Researcher: The target is an S1 RNA-binding domain-containing protein from Actinomycetes.

Target sequence: MTETLLSSGDEIAVTITAVKPFGMFVETAAGVPGLVRGSGADIGDVVRVGVVEFDPAARRFSATLA

Starting antibody Fv, with each chain numbered sequentially: VH: QVQLVQSGAEVKKPGSSVKVSCKASGGSIRMSVISWVRQAPGQGLEWMGWIIPFLGNTNYAQKFQGRVIITADESSNTAYMELNSLKSEDTAVYYCAKIEFNSGPFYDNDDSEVEEIWGQGTMVTVSS VL: DIVLTQTPLSLPVSLGDQASISCRSSQSLLDSNGNTLLHWYLQKPGQSPKLLIYKVSNRLSGVPDRFSGSGSGTDFTLKISRVEAEDLGVYFCSQSFSGTTFTFGAGTKLELK

In silico complex, binder last:
């Protein structure tokens, strides 16, 4: 049984775990890792993002800044 | 199980172009880094560039800037590398690699879940 | 660009020997997140390269514990405690430090005497 932890269109709070020139790595409060298109935040910041897609096999998501 | 299958060997004339395909099965390329590396006969590995299909972002090694175009087609789960204005020095085996990493495509976080899969290589021979 | 310099370029061994391969980076590979993004690959004859060790010392699943990586900053070492026939081939160090470029060392050929 594949669990769906997030859905496209969800707006959630995430913590920045790494910043790269092409985007930012994040985690949800539950520890689900994600990749966010955008910049301007620092490691440790909490930002809101809109989920684009959740990959249940890899248990990670893609998102954009809200 | 993830596999990368590349298109077949090619023989090209100087001045022409080549486009090598890299089709993934058993896993999506969408949030992965797809990296292209070449190896001239008897030589070492030379990184050419990468794409992250979800972001549409590419980055090319300076040596290839202006001659290489890396693209992806998510509907066919296939990445492409096109090298233009071929020279005899471009004779090499061209590899694609898919880097899957739970918290980042560049080995940034989770150590126990790193996976990296390479295609079989595509020989491109450039001769007059 | 970051330059990786491997020594030696050729390393003749007998089976059962310890082997040691050095990789030196032109700049520190410690990023602002505390990661040191130096990796080791093996390419056996006629095969694609395979990742062995990532982030200096982390062995991928299935890599024998006779392989170990160490180092920091600019100086890194791959050791093989007892070389076996399946270990022969060319070893490359590589870096992904900036997350924007990758580079490889020139390679070290591990071969029988």
């Amino acid at each position: 049984m594949t669990e769906t932890l997030l859905s496209s269109g969800d707006e959630i709070a995430v913590t920045i775990t790494a910043v790269k020139p092409f985007g930012m790595f994040v985690e949800t409060a539950a520890g689900v890792p994600g990749l966010v298109r955008g910049s301007g935040a620092d490691i440790g910041d909490v930002v809101r993002v809109g989920v684009v897609e959740f990959d249940p096999a890899a248990r990670r998501f893609s998102a954009t800044l809200a | 199980q993830v596999q990368l299958v590349q298109s077949g060997a090619e023989v090209k004339k100087p001045g022409s172009s080549v486009k090598v395909s890299c089709k993934a099965s058993g896993g999506s390329i969408r949030m992965s880094v797809i990296s292209w590396v070449r190896q001239a006969p008897g030589q070492g590995l030379e990184w050419m560039g990468w794409i992250i299909p979800f972001l549409g972002n590419t980055n090319y090694a300076q040596k290839f800037q202006g001659r290489v175009i890396i693209t992806a087609d998510e509907s066919s789960n296939t990445a492409y590398m096109e090298l233009n204005s071929l020279k005899s020095e471009d004779t090499a085996v061209y590899y694609c690699a898919k880097i899957e990493f739970n918290s980042g495509p560049f080995y940034d976080n989770d150590d126990s879940e790193v996976e990296e899969i390479w295609g079989q290589g595509t020989m491109v021979t450039v001769s007059s | 660009d970051i330059v990786l310099t491997q020594t030696p370029l050729s390393l003749p061994v007998s089976l059962g020997d310890q082997a040691s391969i050095s990789c030196r980076s032109s700049q520190s590979l410690l990023d602002s997140n505390g990661n040191t993004l130096l990796h080791w690959y093996l390419q056996k004859p006629g095969q694609s390269p395979k990742l062995l060790i990532y982030k200096v010392s982390n062995r991928l699943s299935g890599v024998p514990d006779r392989f170990s990586g160490s180092g920091s900053g600019t100086d890194f070492t791959l050791k093989i405690s007892r070389v076996e026939a399946e270990d022969l081939g060319v070893y490359f160090c590589s870096q992904s430090f900036s997350g924007t470029t990758f580079t490889f060392g020139a390679g070290t050929k591990l071969e029988l005497k």

Modeller: Every structure and binding effect we discuss is predicted by computation, not measured.

Researcher: The first step combines heavy W50V and L55F in CDR-H2. The starting design has no reliable pose, so neither old residue has known partners. Do the mutations strengthen binding?

Modeller: No, predicted binding stays about the same. The antibody still finds no settled placement, so there are no contacts to interpret. The starting design remains the reference.

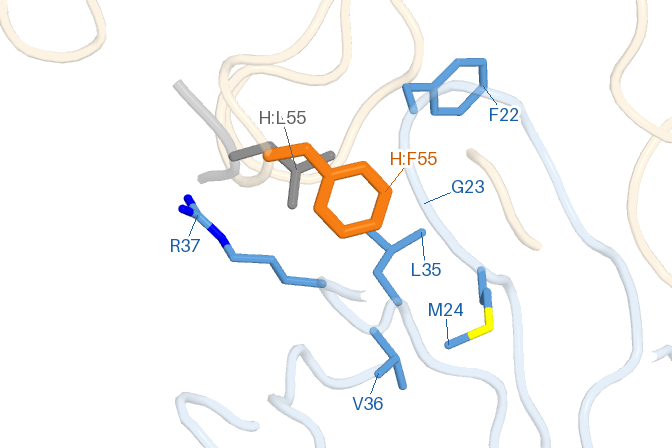
Heavy L55F near target Phe22, Leu35 and Arg37, with the old side chain in gray, the new one in orange and target residues in blue. In every panel, a dashed line is a polar contact in that particular model; the discussion ignores those that don't recur across predictions.

Researcher: Again from the unplaced start, does a variant with heavy N102F, heavy P105Y and light N33D bind more tightly?

Modeller: Yes, it is predicted to bind more tightly, and it becomes the reference. Heavy Phe102 lies against target Phe25, Pro33, Gly34, Leu35 and Arg60, with a backbone hydrogen bond to Arg60. Light Asp33 meets target Ala18 and forms a salt bridge with Lys20, while heavy Tyr105 finds no lasting partner. A ring on a largely nonpolar patch and an acid beside a lysine both make sense, but the mutations share the credit.

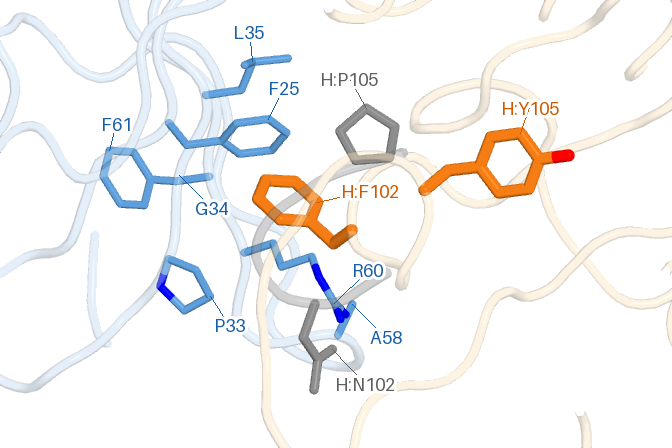
Heavy N102F and P105Y with target Phe25, Pro33, Leu35 and Arg60.

Researcher: Heavy F102K replaces that ring, alongside light S98G and G99L, where the old residues graze target Pro21 and Phe22 respectively. Does this variant lose affinity?

Modeller: Yes, predicted affinity falls, and the pose becomes uncertain again. A charged lysine probably suits the nonpolar patch poorly, especially near target Arg60, though the light mutations may contribute.

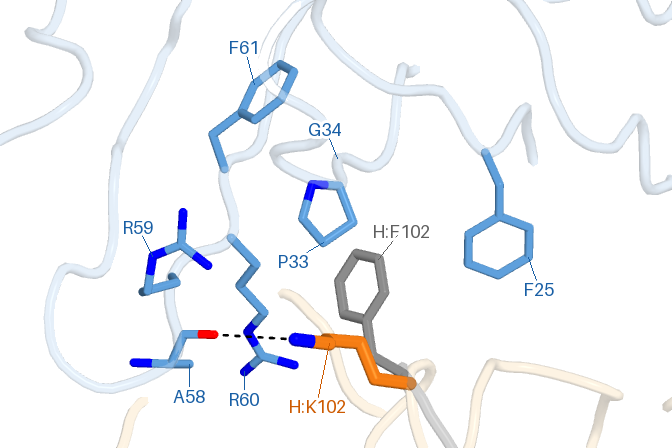
Heavy F102K with target Phe25, Pro33 and Arg60.

Researcher: Heavy Leu55 rests against target Leu35 and Arg37, and its backbone hydrogen-bonds to Arg37. Will L55I let the antibody engage more strongly?

Modeller: No, about as strongly in the model. Isoleucine keeps those interactions, as one might expect from a similarly sized aliphatic residue. Extra light-chain contacts appear without evident benefit, and leucine stays.

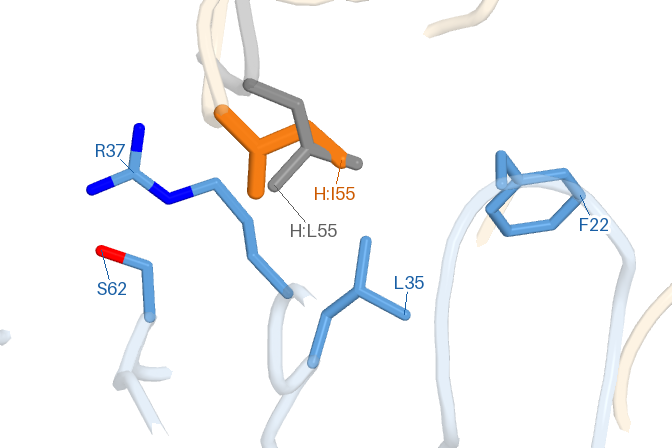
Heavy L55I with target Phe22, Leu35 and Arg37.

Researcher: Heavy Phe101 in CDR-H3 contacts target Phe22, Phe25 and Leu35. Should I expect F101L to boost binding?

Modeller: Yes, a large boost is predicted, and this is the new reference. Leucine keeps target Phe22 and Leu35 but gives up Phe25. Meanwhile heavy Leu55 reaches target Phe22, and light Asp33 reaches target Val19 and Ile43. The smaller hydrophobic side chain may let the surrounding loops settle closer.

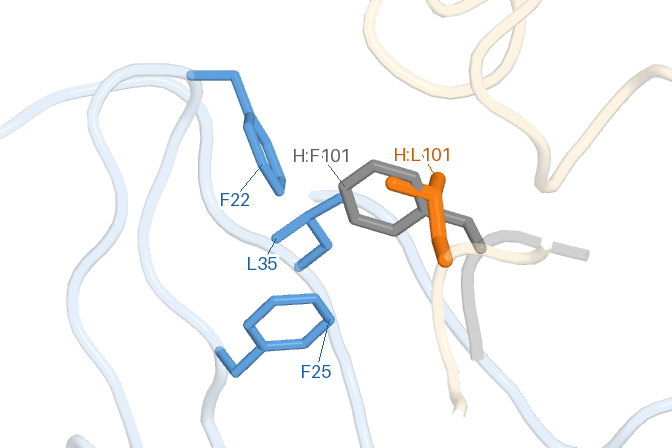
Heavy F101L with target Phe22, Phe25 and Leu35.

Researcher: Next come heavy L55E, light F97D and light T100R. Heavy Leu55 touches target Phe22, Leu35 and Arg37, light Phe97 covers target Pro21 and Phe22, and light Thr100 skims Pro21. How does recognition change?

Modeller: Predicted recognition worsens. Heavy Glu55 only brushes target Phe22 and Arg37, light Asp97 has no persistent contact, and light Arg100 leans on target Pro21. Putting charges around the exposed target Phe22 probably sacrifices hydrophobic packing, although no single mutation can be blamed.

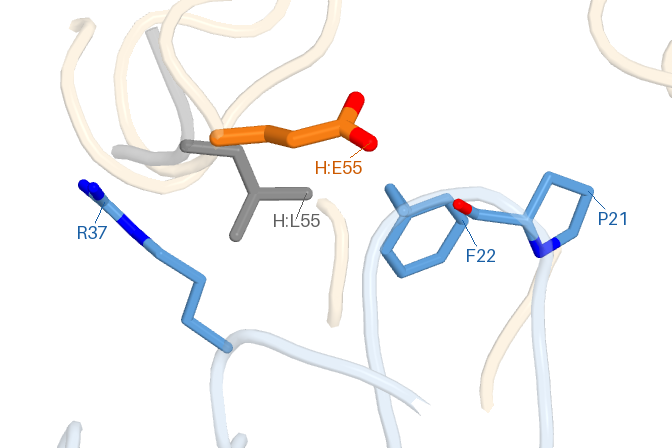
Heavy L55E with target Pro21, Phe22 and Arg37, the old binder overlaid on the new pose.

Researcher: Heavy Asn57 lightly touches target Phe22 and Arg37, and light Thr100 still skims target Pro21. Do heavy N57K and light T100L strengthen binding?

Modeller: No, predicted binding gets weaker. Heavy Lys57 hydrogen-bonds to the backbone of target Phe22, and light Leu100 meets that same residue. However, heavy Arg30 loses its salt bridge to target Asp55, and heavy Leu101 leaves target Leu35. Those losses may outweigh the gains.

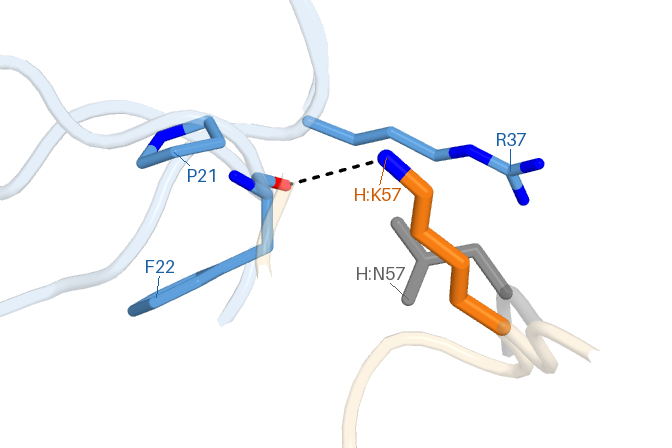
Heavy N57K with target Pro21, Phe22 and Arg37.

Researcher: Heavy Gly56 makes only glancing contact with target Arg37. Does the G56L variant bind more tightly than the reference?

Modeller: No, about as tightly, by prediction. A backbone hydrogen bond to target Arg37 appears, but the added side chain finds nothing to nestle against, which may be why it is merely tolerated.

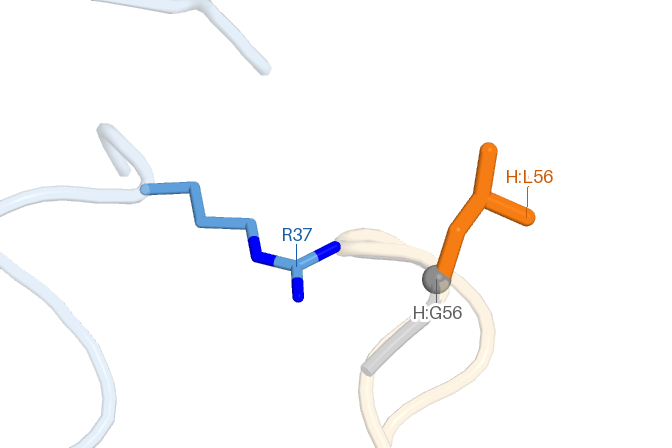
Heavy G56L with target Arg37.

Researcher: Now heavy N57K is paired with heavy F54T. Phe54 sits against target Phe61 and Ser62, while Asn57 grazes target Phe22 and Arg37. Is affinity lost?

Modeller: No, predicted affinity rises, and both mutations enter the reference. Heavy Thr54 hydrogen-bonds to target Glu53 and Ser62. Heavy Lys57 bonds to the target Phe22 backbone and lies along Arg37. Heavy Met31 gains target Glu53 and Phe61, although heavy Arg30 loses target Asp55. A small hydroxyl side chain plausibly suits this polar edge, but neither mutation is tested alone.

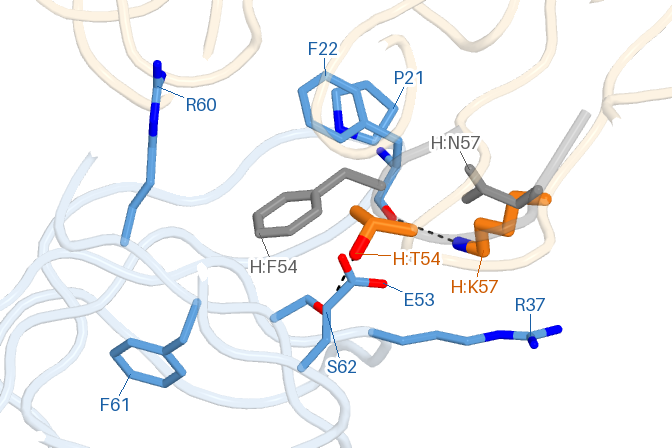
Heavy F54T and N57K with target Phe22, Arg37, Glu53 and Ser62.

Researcher: Light Ser98 in CDR-L3 has no consistent partner in this reference. Will S98D let the antibody engage more strongly?

Modeller: No, less strongly in the model. Aspartate reaches target Pro21, but neighbouring light Phe97 loses Pro21 and Phe22, and light Asp33 loses target Val19. The new contact seems to come at the cost of more useful packing.

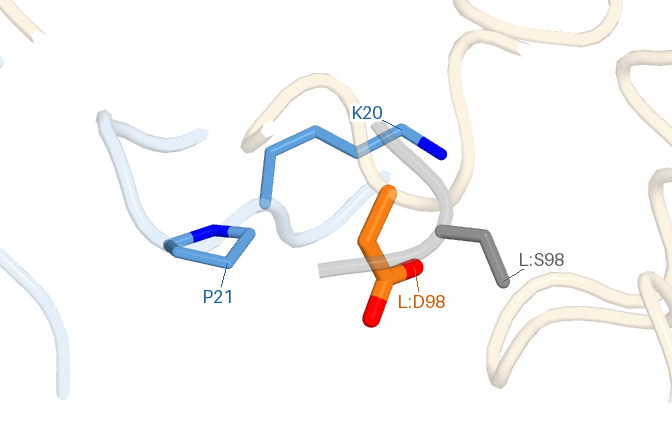
Light S98D with target Lys20 and Pro21, the old binder overlaid on the new pose.

Researcher: Light Asp33 touches target Ala18 and Val19, hydrogen-bonds to the Val19 backbone and pairs with Lys20. Light Phe97 covers target Pro21 and Phe22. Should I expect a boost from light D33A with F97Y?

Modeller: No, expect a steep decline. Light Ala33 merely brushes target Ile43, and light Tyr97 holds no stable contact. Alanine cannot replace the carboxylate's polar bonds, and tyrosine's hydroxyl may fit poorly on the nonpolar surface. Either or both could be responsible.

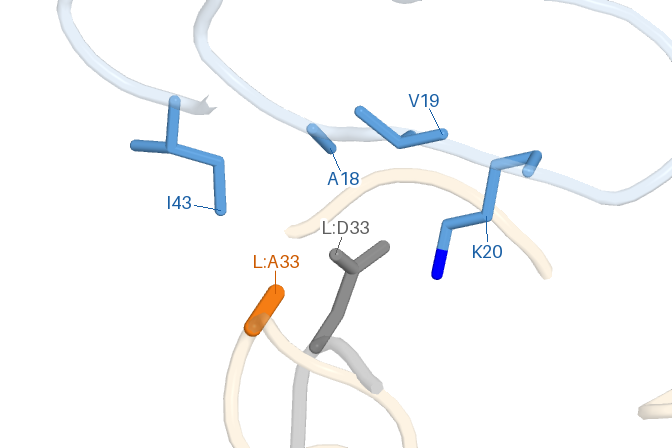
Light D33A with target Ala18, Val19, Lys20 and Ile43.

Researcher: Heavy Leu55 sits among target Phe22, Leu35 and Arg37, with its backbone bond to Arg37. How does L55W alter recognition?

Modeller: Predicted recognition worsens sharply. Tryptophan retains contact with target Leu35 and Arg37 but loses Phe22 and the backbone bond. Heavy Thr54 also loses its hydrogen bonds to target Glu53 and Ser62. Since isoleucine is tolerated here, the bulky ring probably displaces the loop.

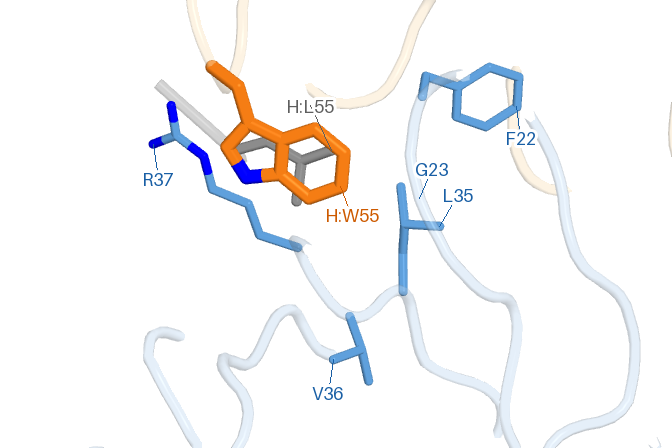
Heavy L55W with target Phe22, Leu35 and Arg37.

Researcher: Light Thr100 still just skims target Pro21. Does T100L by itself strengthen binding?

Modeller: No, predicted binding stays about the same. Leucine sits more fully against target Pro21, but heavy Lys57 loses target Arg37 and light Asp33 loses target Val19. Gains and losses may cancel, and threonine stays.

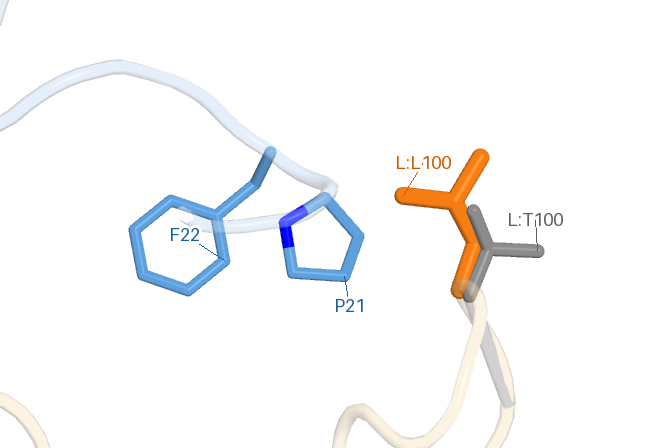
Light T100L with target Pro21 and Phe22.

Researcher: Heavy Asn109 in CDR-H3 has no regular contact with the target. Does the N109S variant bind more tightly?

Modeller: No, it is expected to bind about as tightly. Serine makes no lasting contact either, so exchanging small polar residues away from the interface seems to matter little. The reference is unchanged.

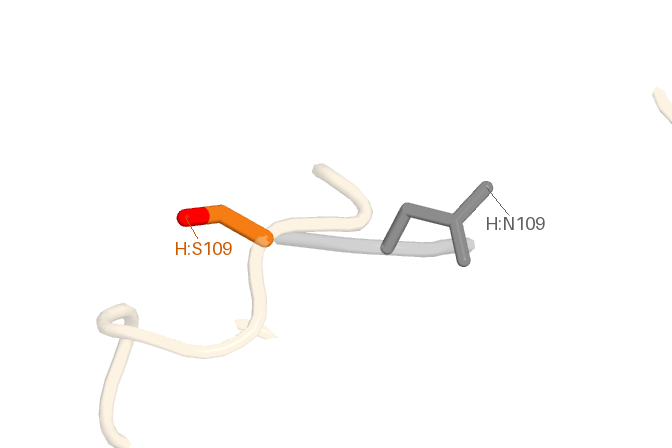
Heavy N109S, with no target residue near enough to draw.

Researcher: Heavy Arg30 forms a salt bridge with target Glu53, and heavy Phe102 covers target Phe25, Pro33, Gly34, Leu35 and Arg60. Does a variant with heavy R30K and F102L lose affinity?

Modeller: Yes, much of the predicted affinity is lost. Heavy Lys30 preserves the salt bridge, but heavy Leu102 misses target Pro33, and heavy Thr54 loses its hydrogen bonds. Removing the ring looks the likelier cause, though this pair cannot establish that.

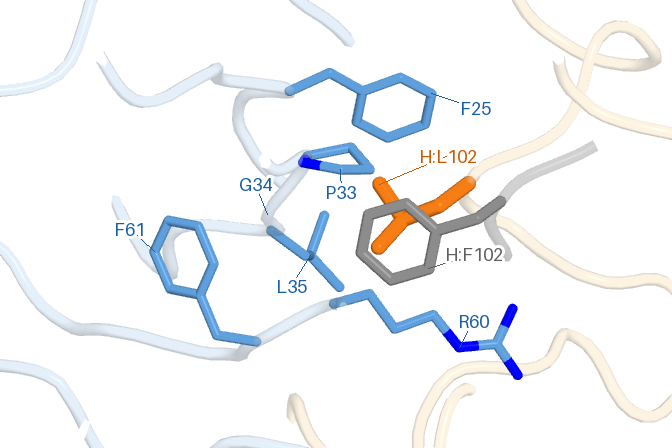
Heavy F102L with target Phe25, Pro33, Leu35 and Arg60.

Researcher: Light Ser98 has no partner, and light Thr100 grazes target Pro21. Will S98D and T100L together give stronger engagement?

Modeller: No, modelled engagement is weaker. Both new residues touch target Pro21, and light Asp98 forms a salt bridge with target Lys20. Yet light Asp33 loses its hold on target Val19, including the hydrogen bond, and light Phe97 loses Pro21. As T100L alone is neutral, the aspartate is the likely culprit.

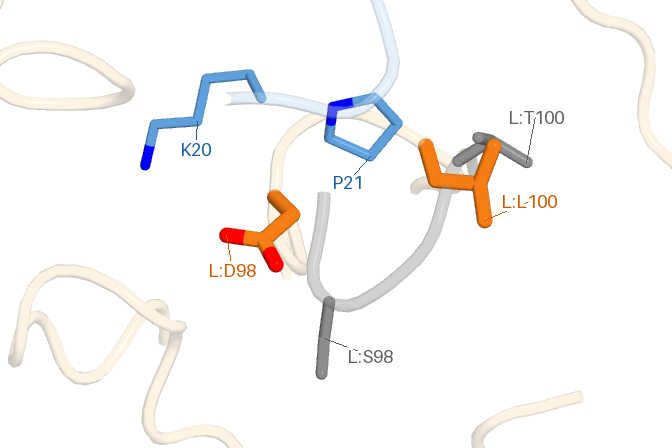
Light S98D and T100L with target Lys20 and Pro21, the old binder overlaid on the new pose.

Researcher: Neither heavy Ile99 nor light Ser98 keeps contact with the target. Should I expect heavy I99Y with light S98D to boost binding?

Modeller: No, expect a decline. Heavy Tyr99 finds no partner. Light Asp98 again meets target Lys20 and Pro21, while light Phe97 loses Pro21 and Phe22. Every S98D variant disturbs light Phe97 and Asp33, suggesting that an added salt bridge cannot repay that disruption.

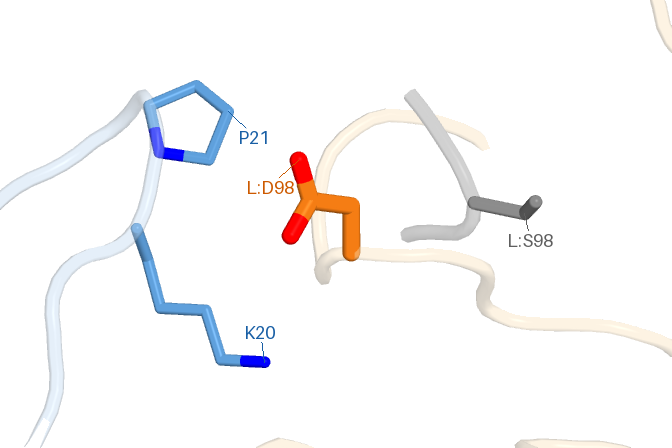
Light S98D with target Lys20 and Pro21, the old binder overlaid on the new pose.

Researcher: Heavy Phe102 still spans target Phe25, Pro33, Gly34, Leu35 and Arg60. How does F102L alone alter recognition?

Modeller: Predicted recognition is far worse. Leucine keeps most of those partners and makes a backbone hydrogen bond to target Arg60, but again misses Pro33. Heavy Leu101 also loses target Leu35. This isolates the mutation and suggests that the patch needs a broad, flat ring, with hydrophobicity alone being insufficient.

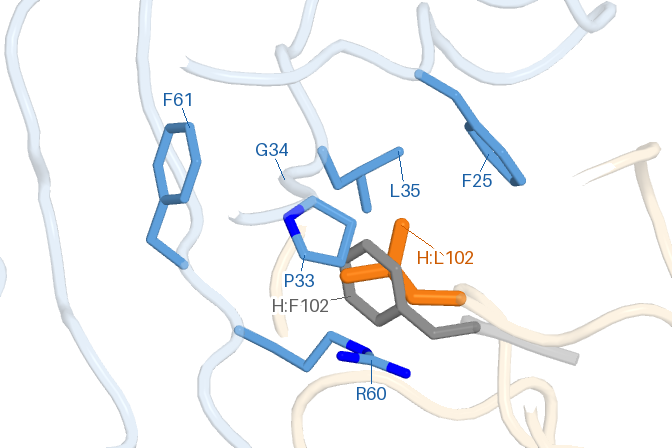
Heavy F102L with target Phe25, Pro33, Gly34, Leu35 and Arg60.

Researcher: Which design is best overall?

Modeller: The reference from the ninth step, carrying heavy F54T, N57K, F101L, N102F and P105Y, plus light N33D. It has a confidently modelled interface and is predicted to bind far better than the start.

Final sequence: VH: QVQLVQSGAEVKKPGSSVKVSCKASGGSIRMSVISWVRQAPGQGLEWMGWIIPTLGKTNYAQKFQGRVIITADESSNTAYMELNSLKSEDTAVYYCAKIELFSGYFYDNDDSEVEEIWGQGTMVTVSS VL: DIVLTQTPLSLPVSLGDQASISCRSSQSLLDSDGNTLLHWYLQKPGQSPKLLIYKVSNRLSGVPDRFSGSGSGTDFTLKISRVEAEDLGVYFCSQSFSGTTFTFGAGTKLELK

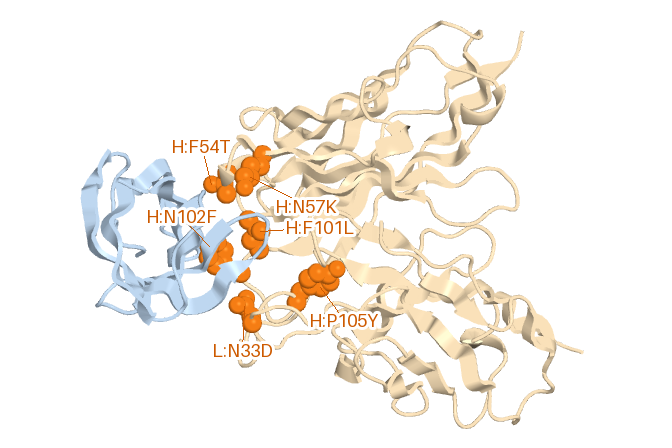
The final complex, with the target in pale blue, the binder in pale orange and side chains that differ from the start as orange spheres.

Researcher: What does this target want from a binder?

Modeller: The predictions favor well-fitted hydrophobic cover over target Pro21, Phe22, Phe25 and Leu35. That means phenylalanine at heavy 102 reaching target Pro33, leucine over phenylalanine at heavy 101, and leucine or isoleucine at heavy 55. Heavy Ile52, Phe106 and Tyr107 and light Phe97 complete that cover.

Around it, they favor matched polar partners: light Asp31 and Asp33 for target Lys20, heavy Arg30 for target Glu53, and the pairing of heavy Thr54 and Lys57, which bond to target Glu53, Ser62 and the Phe22 backbone.

They disfavor leucine at heavy 102, tryptophan at heavy 55 and aspartate at light 98. Combinations that put charges in place of the hydrophobic residues, or replace light Asp33 and Phe97 together, also fare poorly. A new contact seems worth little if it dislodges those already holding the target.